The target is an HdeA family protein from Hyphomicrobiales, a chain that may be one domain of a larger protein. Everything said here about structure and binding comes from a prediction model; no assay has tested any of it.

Target sequence: MTGRFPKIALAAFAGLACALPAAAQDEPVINMQDIDCRTMLKMGGDEQAYTLLYFHGYVSGTKADMVFNGPAFREATDKIMDFCIDNPSAALMEGFEKNR

The starting design is an antibody Fv, a heavy-chain and a light-chain variable domain, each numbered sequentially along its own chain.

Starting design: VH: EVQLQQSGPELVQPGASVKISCKTSGYDITNYIIHWVKQSHGKSLEWIGGIYDKYNKISYKQSFKDKATLTVDKSSSTAYMELNSLTSEDSAVYYCATGPEEYWGQGTLVTVSA VL: DILLTQSPAILSVSPGERVSFSCRASQSIDNTLHWFQQRINGSPRLLIEYASKSLSGIPSRFSGSGSGTDFTLTINSVESEDIADYYCQQDFSSTSTFGSGTKLEIK

Folding the sequences together gives this model.
């Protein structure tokens, strides 16, 4: 698979289908532990936001935490982004483990 | 379509400063890191630094910390690099680059003349 | 800083030949090595990321391989439009570095 993640939100409608031949593209199967900071940082705004939200949801789920605390999530995300900028080859999940 | 349009060539005197612009279109400049790269004539590419405006993070290669200053103006979708205290060793083409496919500007030639 | 050593400095080949570009890192960088093409008077163009992953729109004749310290860019059948300088880049660390480049000439 070339590139990072497909542009799933509207890219599943547009990027995947925009000039494709008749054959459908395979949907990616991706292990969250395989996503590194460099890949996340290079994502477009929508894809990056969905990816970060998915990881936040996973971590909250492992803690049985049903509370959505917007300010706390924004603060954690800022720290995760700082970690990733300084450690582009690190796994994104490591950033979440250190700051969630 | 994503485009990065850089300001035109600069001919400057030693000791002066220059500010290079990189205007982006086709996406929100604050959602990506904007990188700056130097290419001296006949030499390789040299990373200068990067700015991620959304998270207020700026990184510099150590050798450029006292030479370059990176900024972003969100309202004009423009990134800037200011080079100070210019010498002949600063004569080069300077590029900005950003985005998921790593889009590059056309380059800005800076010539520092005696 | 992580040093990238490219060899040779110049490759001179005939159209249709297979050519390989070498890049060696001073320490392991896993697969965090990227290849760029720069035609004369042009901006750098990303061809391959993560050692072997081609970008959208890159001709299939370009491929990359390697991991750790030894990396290769290959053009399996060189075309005249491939006349360019080729650079490797790492961003394994927060301080990115580029190799010195290999110039491709077509006979």
């Amino acid at each position: 698979m070339t590139g990072r993640f497909p542009k799933i939100a509207l890219a599943a409608f547009a990027g995947l289908a925009c000039a494709l031949p008749a054959a459908a593209q395979d949907e990616p199967v991706i292990n969250m532990q395989d996503i590194d900071c460099r890949t996340m940082l290079k994502m477009g705004g929508d894809e990056q936001a969905y990816t970060l939200l998915y990881f936040h949801g996973y971590v909250s789920g492992t803690k049985a935490d049903m509370v959505f605390n917007g300010p706390a999530f924004r603060e954690a995300t800022d720290k995760i982004m700082d970690f990733c900028i300084d450690n582009p080859s690190a796994a994104l999940m490591e950033g979440f483990e250190k700051n969630r | 379509e994503v485009q990065l349009q850089q300001s035109g060539p600069e001919l400057v005197q030693p000791g002066a400063s220059v500010k290079i612009s990189c205007k982006t279109s086709g996406y929100d400049i604050t959602n990506y890191i904007i990188h700056w790269v130097k290419q001296s004539h006949g030499k390789s590419l040299e990373w200068i630094g990067g700015i991620y405006d959304k998270y207020n993070k700026i990184s510099y290669k150590q050798s450029f910390k006292d030479k370059a200053t990176l900024t972003v103006d969100k309202s004009s979708s423009t990134a800037y690099m200011e080079l100070n205290s210019l010498t002949s060793e600063d004569s080069a083409v300077y590029y900005c680059a950003t985005g998921p496919e790593e889009y590059w500007g056309q380059g800005t030639l800076v010539t520092v003349s005696a | 800083d992580i040093l990238l050593t490219q060899s040779p400095a110049i490759l001179s080949v005939s159209p249709g030949e297979r050519v390989s570009f070498s890049c060696r890192a001073s320490q392991s960088i896993d697969n965090t090595l990227h290849w760029f093409q720069q035609r004369i008077n042009g901006s750098p163009r990303l061809l391959i990321e993560y050692a072997s992953k081609s970008l959208s729109g890159i001709p299939s004749r370009f491929s990359g391989s390697g991991s750790g310290t030894d990396f290769t860019l290959t053009i399996n059948s060189v075309e005249s439009e491939d006349i360019a300088d080729y650079y490797c880049q790492q961003d394994f660390s927060s301080t990115s570095t580029f190799g010195s480049g290999t110039k491709l000439e077509i006979k």

In the modelled complex, the antibody sits on helices and loops between the target's Asp36 and Ser89. The heavy chain covers a greasy strip: its Ile33 and Tyr52 pack on the target's Leu41, Tyr52 and Tyr55 on Met81, and Lys57 on Ile85, while Glu102 forms a salt bridge with Lys42. The light chain surrounds the target's Arg38. Its Glu49 and Asp91 form salt bridges there, and His34 and Tyr50 add hydrogen bonds. Light-chain Phe92 rests on Ser89 and Ser94 on Asp86.

## Design 1: heavy chain 52, 55, 100; light chain 50

The replacements are heavy-chain Tyr52Phe + Tyr55His + Pro100Val and light-chain Tyr50Phe. Heavy-chain Tyr52 packs on Leu41 and Met81 and hydrogen-bonds to Gln48; Tyr55 packs on Met81; Pro100 only grazes Lys42. Light-chain Tyr50 packs on Asp36 and Arg38 and hydrogen-bonds to both and to Thr39. The result is a predicted loss, so the parent sequence stays. The model gives no reliable view of the new contacts. One plausible cost is the light-chain Tyr50 hydroxyl, since phenylalanine cannot hydrogen-bond to this polar patch.

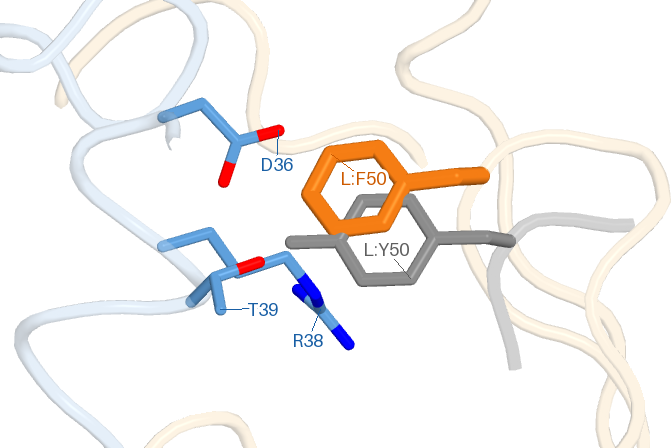
Light-chain Tyr50Phe beside the target's Asp36, Arg38 and Thr39, with the old side chain in gray, the new one in orange and the target's residues in blue. Here and below, any dashes link polar atoms that lie close in one sampled model; the text counts only contacts that most of the models share.

## Design 2: heavy chain 31; light chain 34

Here heavy-chain Asn31Ser joins light-chain His34Trp. Asn31 packs on the target's Gly45, and His34 both packs on and hydrogen-bonds to Arg38. The design is predicted to bind more weakly than the parent sequence, which is kept. Its interface is not modelled confidently enough to read. Tryptophan is much bulkier than histidine and may fit poorly beside Arg38, though the two replacements are not separated.

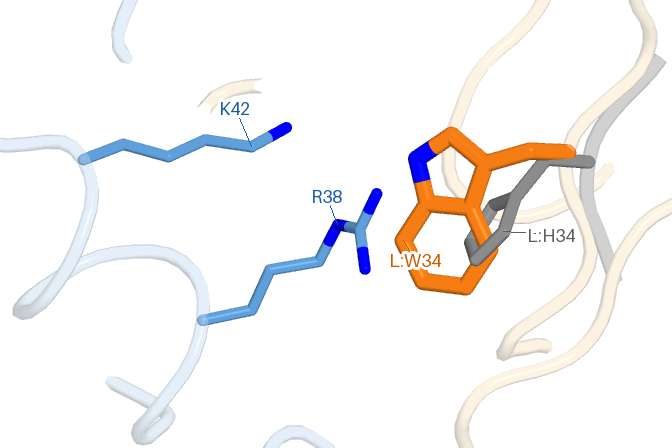
Light-chain His34Trp near the target's Arg38 and Lys42.

## Design 3: heavy chain 52, 100

Two heavy-chain replacements are made, Tyr52Arg + Pro100Gly. Tyr52 spans Leu41 and Met81 and reaches Gln48 with a hydrogen bond, while Pro100 lies at the edge of Lys42. Predicted affinity decreases by a large margin, and the parent sequence is unchanged. No dependable new contacts can be described. A likely contributor is the placing of a charged arginine against the hydrophobic side chains of Leu41 and Met81.

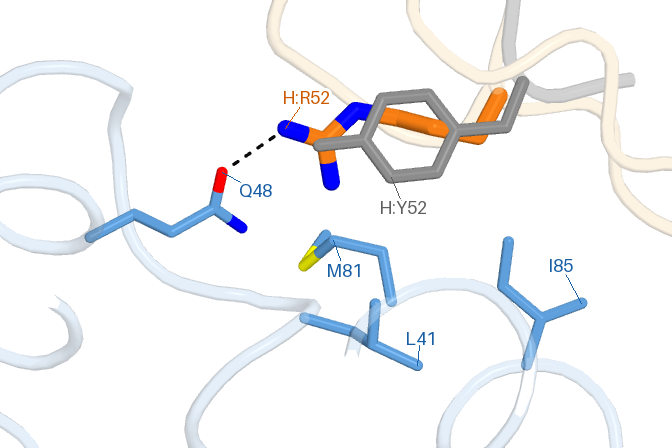
Heavy-chain Tyr52Arg with the target's Leu41, Gln48, Met81 and Ile85.

## Design 4: heavy chain 59; light chain 92

Heavy-chain Ser59Asp is combined with light-chain Phe92Trp. Ser59 comes only marginally close to Ile85; Phe92 packs on Ser89 and also holds it through a hydrogen bond from its own backbone. This pair brings a predicted loss, and neither replacement is carried forward. The new pose is too uncertain to interpret. Aspartate at 59 may be unwelcome because Ile85 has acidic neighbors, Asp82 and Asp86, on the same helix.

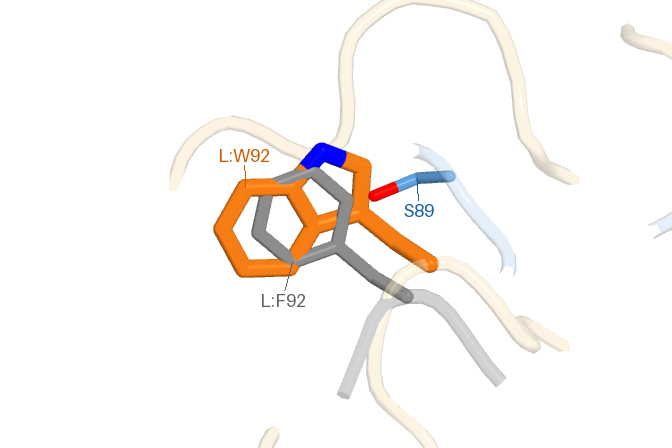
Light-chain Phe92Trp beside the target's Ser89.

## Design 5: heavy chain 55, 57, 100; light chain 92

This design carries heavy-chain Tyr55Leu + Lys57Val + Pro100Asp and light-chain Phe92Tyr. In the parent sequence, Tyr55 packs on Met81, Lys57 on Ile85 and Phe92 on Ser89, with Pro100 barely reaching Lys42. The predicted loss is large, and all four replacements are dropped. The contacts after the change remain unresolved. Lys57Val removes a positive charge near an acidic stretch of the target, which may account for part of the loss.

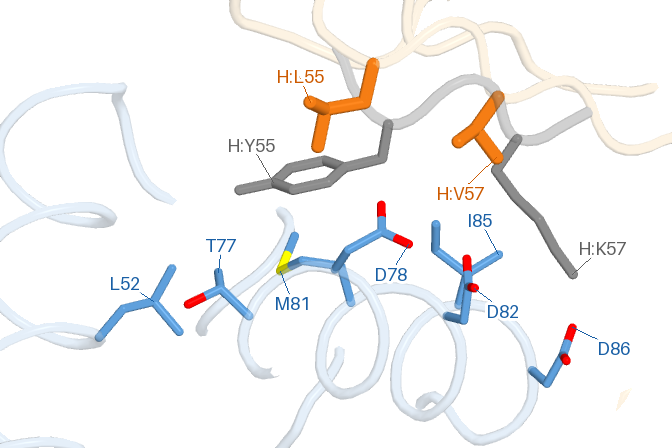
Heavy-chain Tyr55Leu and Lys57Val, laid onto the earlier design's pose, near the target's Met81, Asp82, Ile85 and Asp86.

## Design 6: heavy chain 33, 52, 102

Heavy-chain Ile33Pro + Tyr52Leu + Glu102Gln are tried together. Ile33 packs on Leu41, Tyr52 packs on Leu41 and Met81 and hydrogen-bonds to Gln48, and Glu102 forms its salt bridge with Lys42. The design is predicted to bind far more weakly, so the parent sequence carries on. The model commits to no new arrangement. Glutamine is neutral and cannot keep the salt bridge, a probable part of the cost.

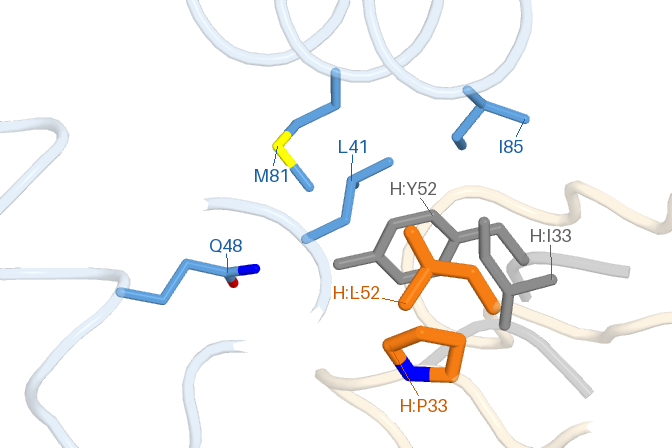
Heavy-chain Ile33Pro and Tyr52Leu with the target's Leu41, Gln48, Met81 and Ile85.

## Design 7: light chain 32, 92

Both replacements are in the light chain: Thr32Ile + Phe92Leu. Thr32 lies at the fringe of Arg38 and Ser89, while Phe92 packs on Ser89 and bonds to it through its backbone. Predicted affinity decreases, and the parent sequence is retained. How the new side chains sit is unclear. Isoleucine offers no polar group to a neighborhood of charged and polar residues, which may matter here.

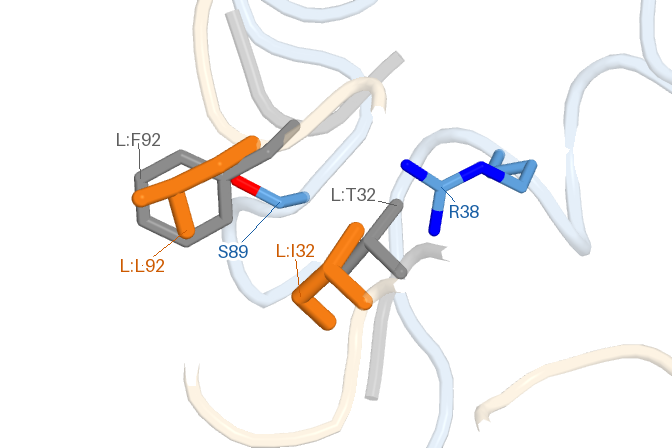
Light-chain Thr32Ile and Phe92Leu near the target's Arg38 and Ser89.

## Design 8: heavy chain 32, 102

The heavy-chain pair is Tyr32Asn + Glu102Met. Tyr32 packs on Gly44, and Glu102 holds Lys42 in a salt bridge. The outcome is a predicted loss, leaving the parent sequence as it was. Again the pose is not trustworthy in detail. Methionine, like glutamine in design 6, lacks the negative charge that pairs with Lys42, so losing that attraction is a reasonable suspect.

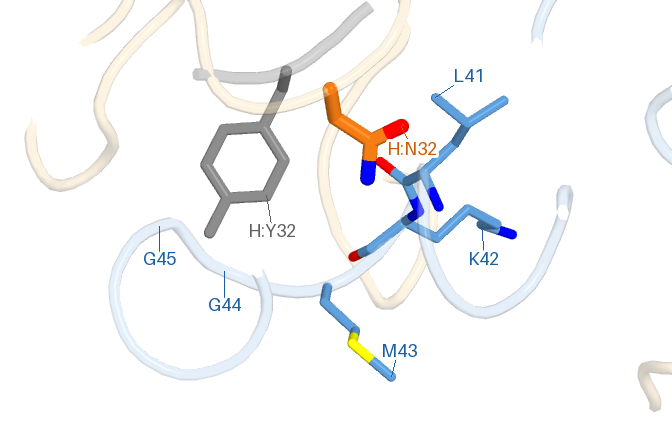
Heavy-chain Tyr32Asn, laid onto the earlier design's pose, by the target's Lys42, Met43, Gly44 and Gly45.

## Design 9: heavy chain 32; light chain 32, 92

Heavy-chain Tyr32His is joined by light-chain Thr32Tyr + Phe92Tyr. The old heavy-chain Tyr32 packs on Gly44, light-chain Thr32 scarcely meets Arg38 and Ser89, and Phe92 packs on Ser89. The predicted gain is large, and all three replacements enter the parent sequence. Light-chain Tyr32 now packs on Asp36, Arg38 and Ser89, and hydrogen-bonds to Asp36 and to the backbone of Ser89. Heavy-chain His32 keeps Gly44 and adds a hydrogen bond to the backbone of Met43. Light-chain Tyr92 repeats the contacts of Phe92, and heavy-chain Asn31 loses its packing on Gly45. The larger, polar-tipped tyrosine at light-chain 32 probably helps, but its share is not isolated.

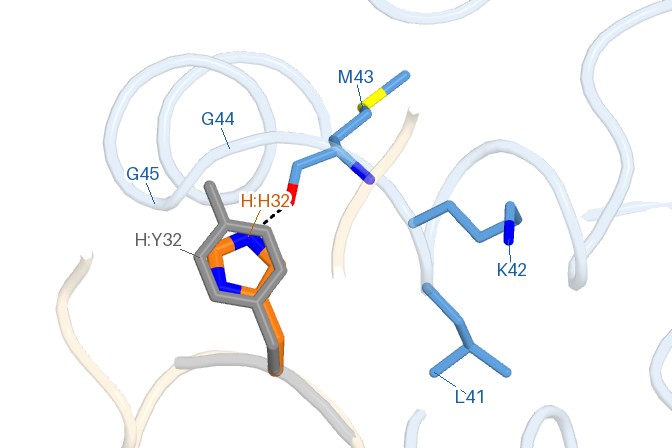
Heavy-chain Tyr32His with the target's Lys42, Met43, Gly44 and Gly45.

## Design 10: heavy chain 99; light chain 32

Heavy-chain Gly99Asn is paired with light-chain Tyr32Glu. Gly99 only skirts Lys42; Tyr32 has the broad contacts with Asp36, Arg38 and Ser89 just described. The design is predicted to bind much more weakly, and the parent sequence stands. Its new contacts cannot be read with confidence. Glutamate gives up the aromatic ring and brings a negative charge close to the target's Asp36, a likely source of repulsion.

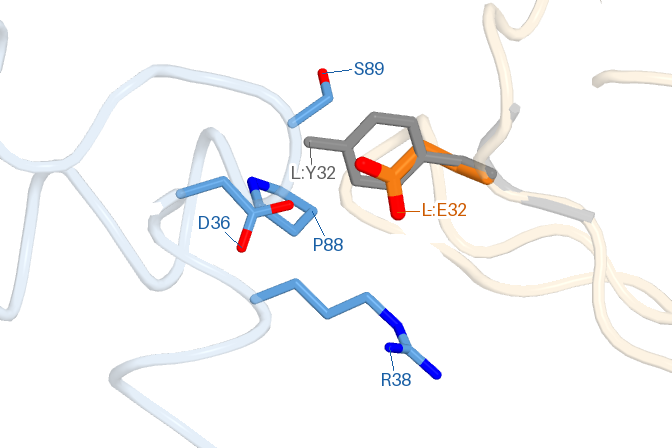
Light-chain Tyr32Glu, laid onto the earlier design's pose, near the target's Asp36, Arg38, Pro88 and Ser89.

## Design 11: light chain 32, 50, 94

Three light-chain replacements come together: Tyr32Phe + Tyr50Gln + Ser94Pro. Tyr32 packs on and hydrogen-bonds around Asp36 and Ser89, Tyr50 bonds to Asp36, Arg38 and Thr39, and Ser94 packs on Asp86. The design shows a predicted loss, and the parent sequence remains. Phe32 keeps the packing but none of the hydrogen bonds, and Gln50 hardly engages its old partners. Pro94 adds Pro88, and heavy-chain Lys57 gains a salt bridge with Asp82, while heavy-chain Tyr52 loses its bond to Gln48. The missing light-chain hydrogen bonds plausibly outweigh the gains.

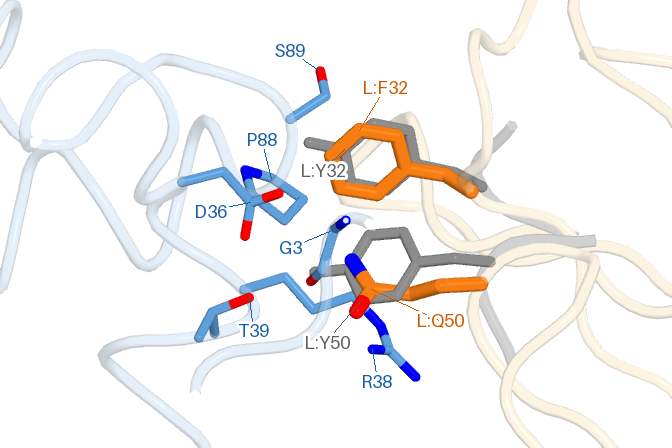
Light-chain Tyr32Phe and Tyr50Gln around the target's Asp36, Arg38, Thr39 and Ser89.

## Design 12: heavy chain 100; light chain 93

Heavy-chain Pro100Gln accompanies light-chain Ser93Thr. Pro100 makes slight contact with Lys42, and Ser93 with Pro88. This time predicted affinity increases, and both replacements are carried forward. Gln100 packs on Arg38 and Lys42, whereas Thr93 touches Pro88 as lightly as serine did. Elsewhere, heavy-chain Lys57 gains a salt bridge with Asp82. The longer glutamine probably contributes by reaching more of the target, though no variant tests it alone.

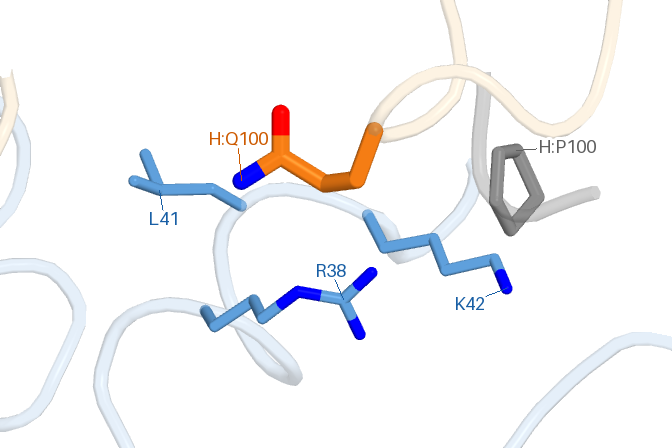
Heavy-chain Pro100Gln, with the old binder laid onto the new pose, near the target's Arg38, Leu41 and Lys42.

## Design 13: heavy chain 52, 99; light chain 50

The set is heavy-chain Tyr52Arg + Gly99Ala and light-chain Tyr50Leu. In the current parent sequence, Tyr52 packs on Leu41, Met81 and Ile85; Gly99 sits at the margin of Lys42; Tyr50 packs on Asp36 and Arg38 and hydrogen-bonds to Asp36 and Thr39. A predicted loss follows, and none of the three is kept. Arg52 retains only Leu41, Leu50 only Arg38, and Ala99 changes nothing visible. Heavy-chain Lys57 also loses its salt bridge with Asp86, despite a few new contacts nearby. Leucine's inability to hydrogen-bond is one likely cost.

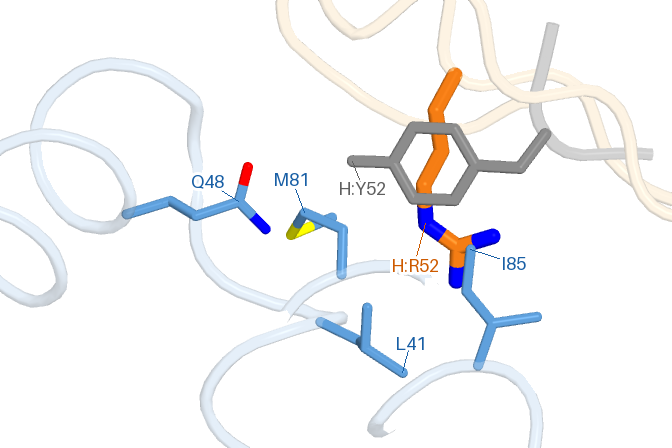
Heavy-chain Tyr52Arg against the target's Leu41, Gln48, Met81 and Ile85.

## Design 14: light chain 32, 34, 92, 94

Four light-chain replacements are made: Tyr32Gln + His34Asn + Tyr92Glu + Ser94Leu. Tyr32 engages Asp36, Arg38 and Ser89, His34 engages Arg38, Tyr92 packs on Ser89, and Ser94 packs on Asp86. The predicted loss is large; the parent sequence is untouched. Gln32 keeps packing only on Ser89, with a hydrogen bond to Arg38, and Asn34 loses the target altogether. Glu92 retains its backbone bond to Ser89 but not the packing. Leu94 actually gains contact with Ile85 and Asp86. The shared loss of ring-bearing side chains probably explains more than any single position can.

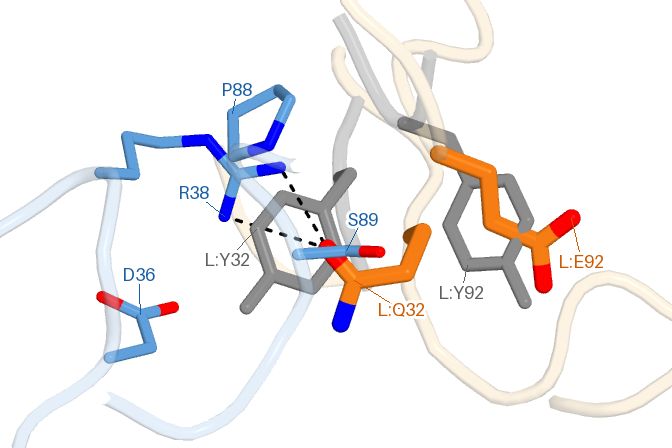
Light-chain Tyr32Gln and Tyr92Glu near the target's Asp36, Arg38, Pro88 and Ser89.

## Design 15: heavy chain 55, 99; light chain 56, 91

Heavy-chain Tyr55Asp + Gly99Ala are combined with light-chain Ser56Met + Asp91Tyr. Tyr55 packs on Asp78 and Met81, Gly99 is peripheral to Lys42, Ser56 has no lasting contact, and Asp91 forms a salt bridge with Arg38. The design is predicted to bind far more weakly, so nothing is carried over. The altered interface is not confidently resolved. Charge offers a simple inference: Asp55 would face the target's Asp78, while Tyr91 cannot pair ionically with Arg38.

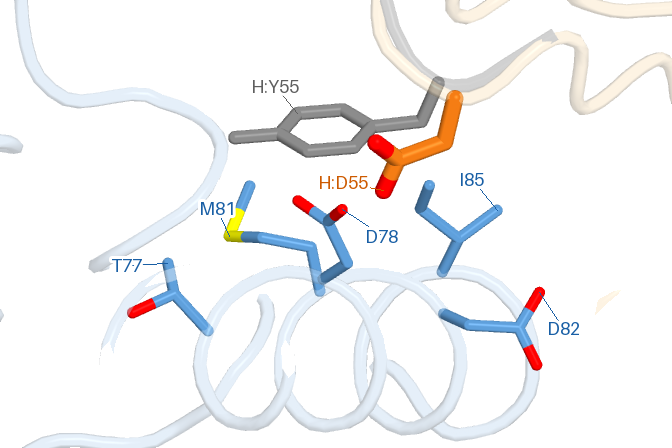
Heavy-chain Tyr55Asp, laid onto the earlier design's pose, near the target's Asp78, Met81, Asp82 and Ile85.

## Design 16: heavy chain 31, 52, 99; light chain 94

Heavy-chain Asn31Asp + Tyr52His + Gly99Ile are joined by light-chain Ser94Ala. Asn31 brushes Gly45 and Gln48, Tyr52 packs on Leu41, Met81 and Ile85, Gly99 is barely in reach of Lys42, and Ser94 packs on Asp86. The model returns a predicted gain, and all four replacements join the parent sequence. Ile99 packs on Lys42, and Ala94 still packs on Asp86. His52 keeps only Ile85, but heavy-chain Gln100 now covers Leu41, and heavy-chain His32 packs on Lys42 and hydrogen-bonds to the backbone of Leu41. Isoleucine's added bulk is a likely help, although the credit cannot be divided.

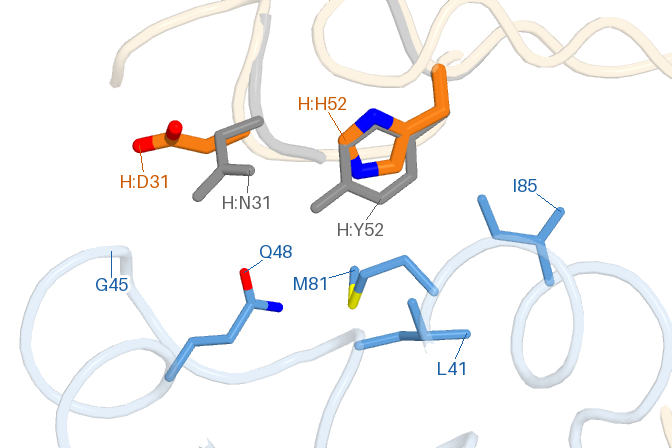
Heavy-chain Asn31Asp and Tyr52His with the target's Leu41, Gly45, Met81 and Ile85.

## Design 17: heavy chain 54; light chain 55

Heavy-chain Lys54Arg is tried with light-chain Leu55Met. Lys54 has no steady contact with the target, and Leu55 only skims Lys42. Predicted affinity is essentially unchanged, and the parent sequence is kept. The contacts are equally unmoved. Both replacements preserve the general character of the side chain, charged in one case and hydrophobic in the other, which fits the flat result.

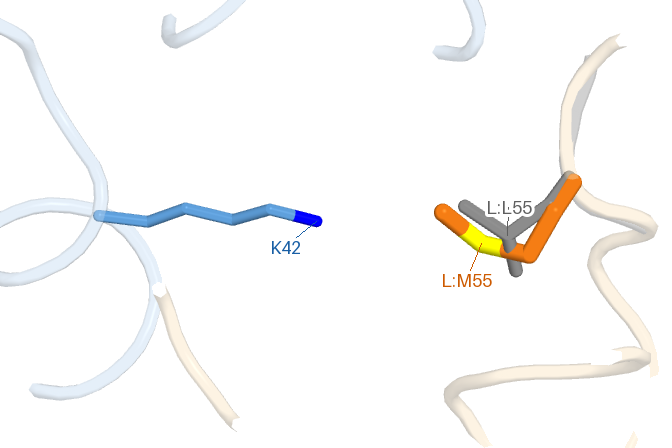
Light-chain Leu55Met, with the old binder laid onto the new pose, near the target's Lys42.

## Design 18: heavy chain 54; light chain 30, 53

Heavy-chain Lys54Arg returns, now with light-chain Asp30Gly + Lys53Thr. None of the three old residues holds a steady contact with the target. The prediction is again level with the parent sequence, which stays in place. The new residues make no steady contact either, so the light-chain charge changes probably fall too far from the interface to register.

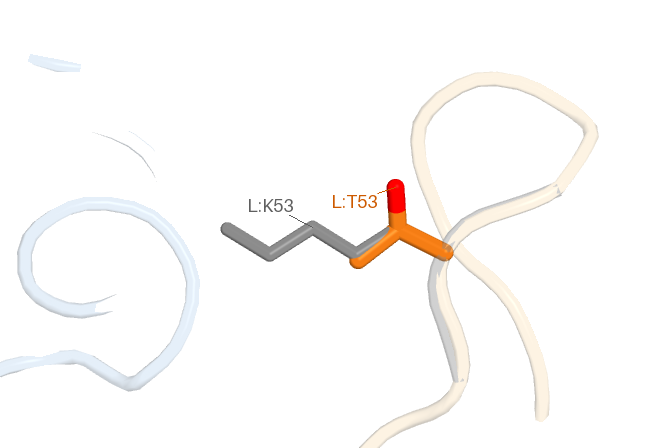
Light-chain Lys53Thr, with the old binder laid onto the new pose and no target residue close enough to be drawn.

## The best design

The best design overall is design 16, predicted to bind far more tightly than the starting design. It combines the replacements carried forward from designs 9, 12 and 16.

Final design: VH: EVQLQQSGPELVQPGASVKISCKTSGYDITDHIIHWVKQSHGKSLEWIGGIHDKYNKISYKQSFKDKATLTVDKSSSTAYMELNSLTSEDSAVYYCATIQEEYWGQGTLVTVSA VL: DILLTQSPAILSVSPGERVSFSCRASQSIDNYLHWFQQRINGSPRLLIEYASKSLSGIPSRFSGSGSGTDFTLTINSVESEDIADYYCQQDYTATSTFGSGTKLEIK

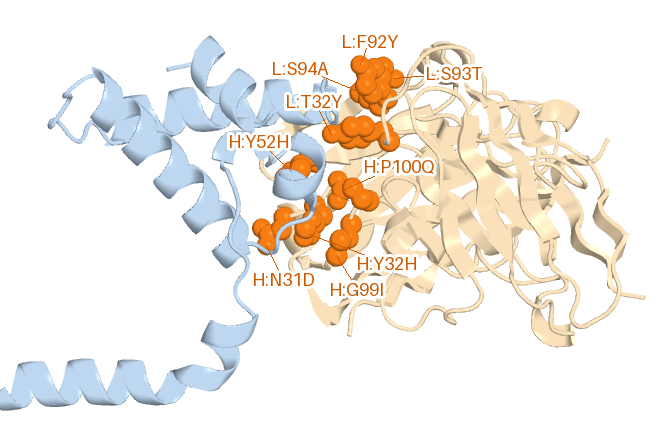
The whole final complex, with the target in pale blue, the binder in pale orange and the side chains that differ from the start as orange spheres.

## What this target wants from a binder

The predictions favor a light chain built around the target's Arg38. Acidic Glu49 and Asp91 pair with its charge; Glu49 was never varied, and replacing Asp91 was tried only within a losing group. Tyrosine looks best at light-chain 32 and 50, where a ring and a hydroxyl serve together: every other residue tried at 50, and every departure from Tyr32 once it was in place, fell in a losing design. His34 is best left alone, as both a larger and a smaller residue accompanied losses. Light-chain 92 suits tyrosine in the final setting, though the same residue also appeared in a losing group.

On the heavy chain, the predictions favor keeping Glu102 for Lys42 and Lys57 for the acidic Asp82 and Asp86. Position 55 seems to want its tyrosine over Met81. Position 52 is less settled: arginine, leucine and phenylalanine all came with losses, histidine with a gain. At 99 and 100, isoleucine and glutamine extend the contact around Lys42, while smaller residues there arrived in losing designs.

What to avoid is mostly a matter of charge: new acids near Asp36, Asp78 or Asp82, and neutral residues where a salt bridge already stands. Changes at positions out of the target's reach, such as heavy-chain 54, are expected to do little. Because most replacements were tested in groups, these are leanings for each position, not proofs.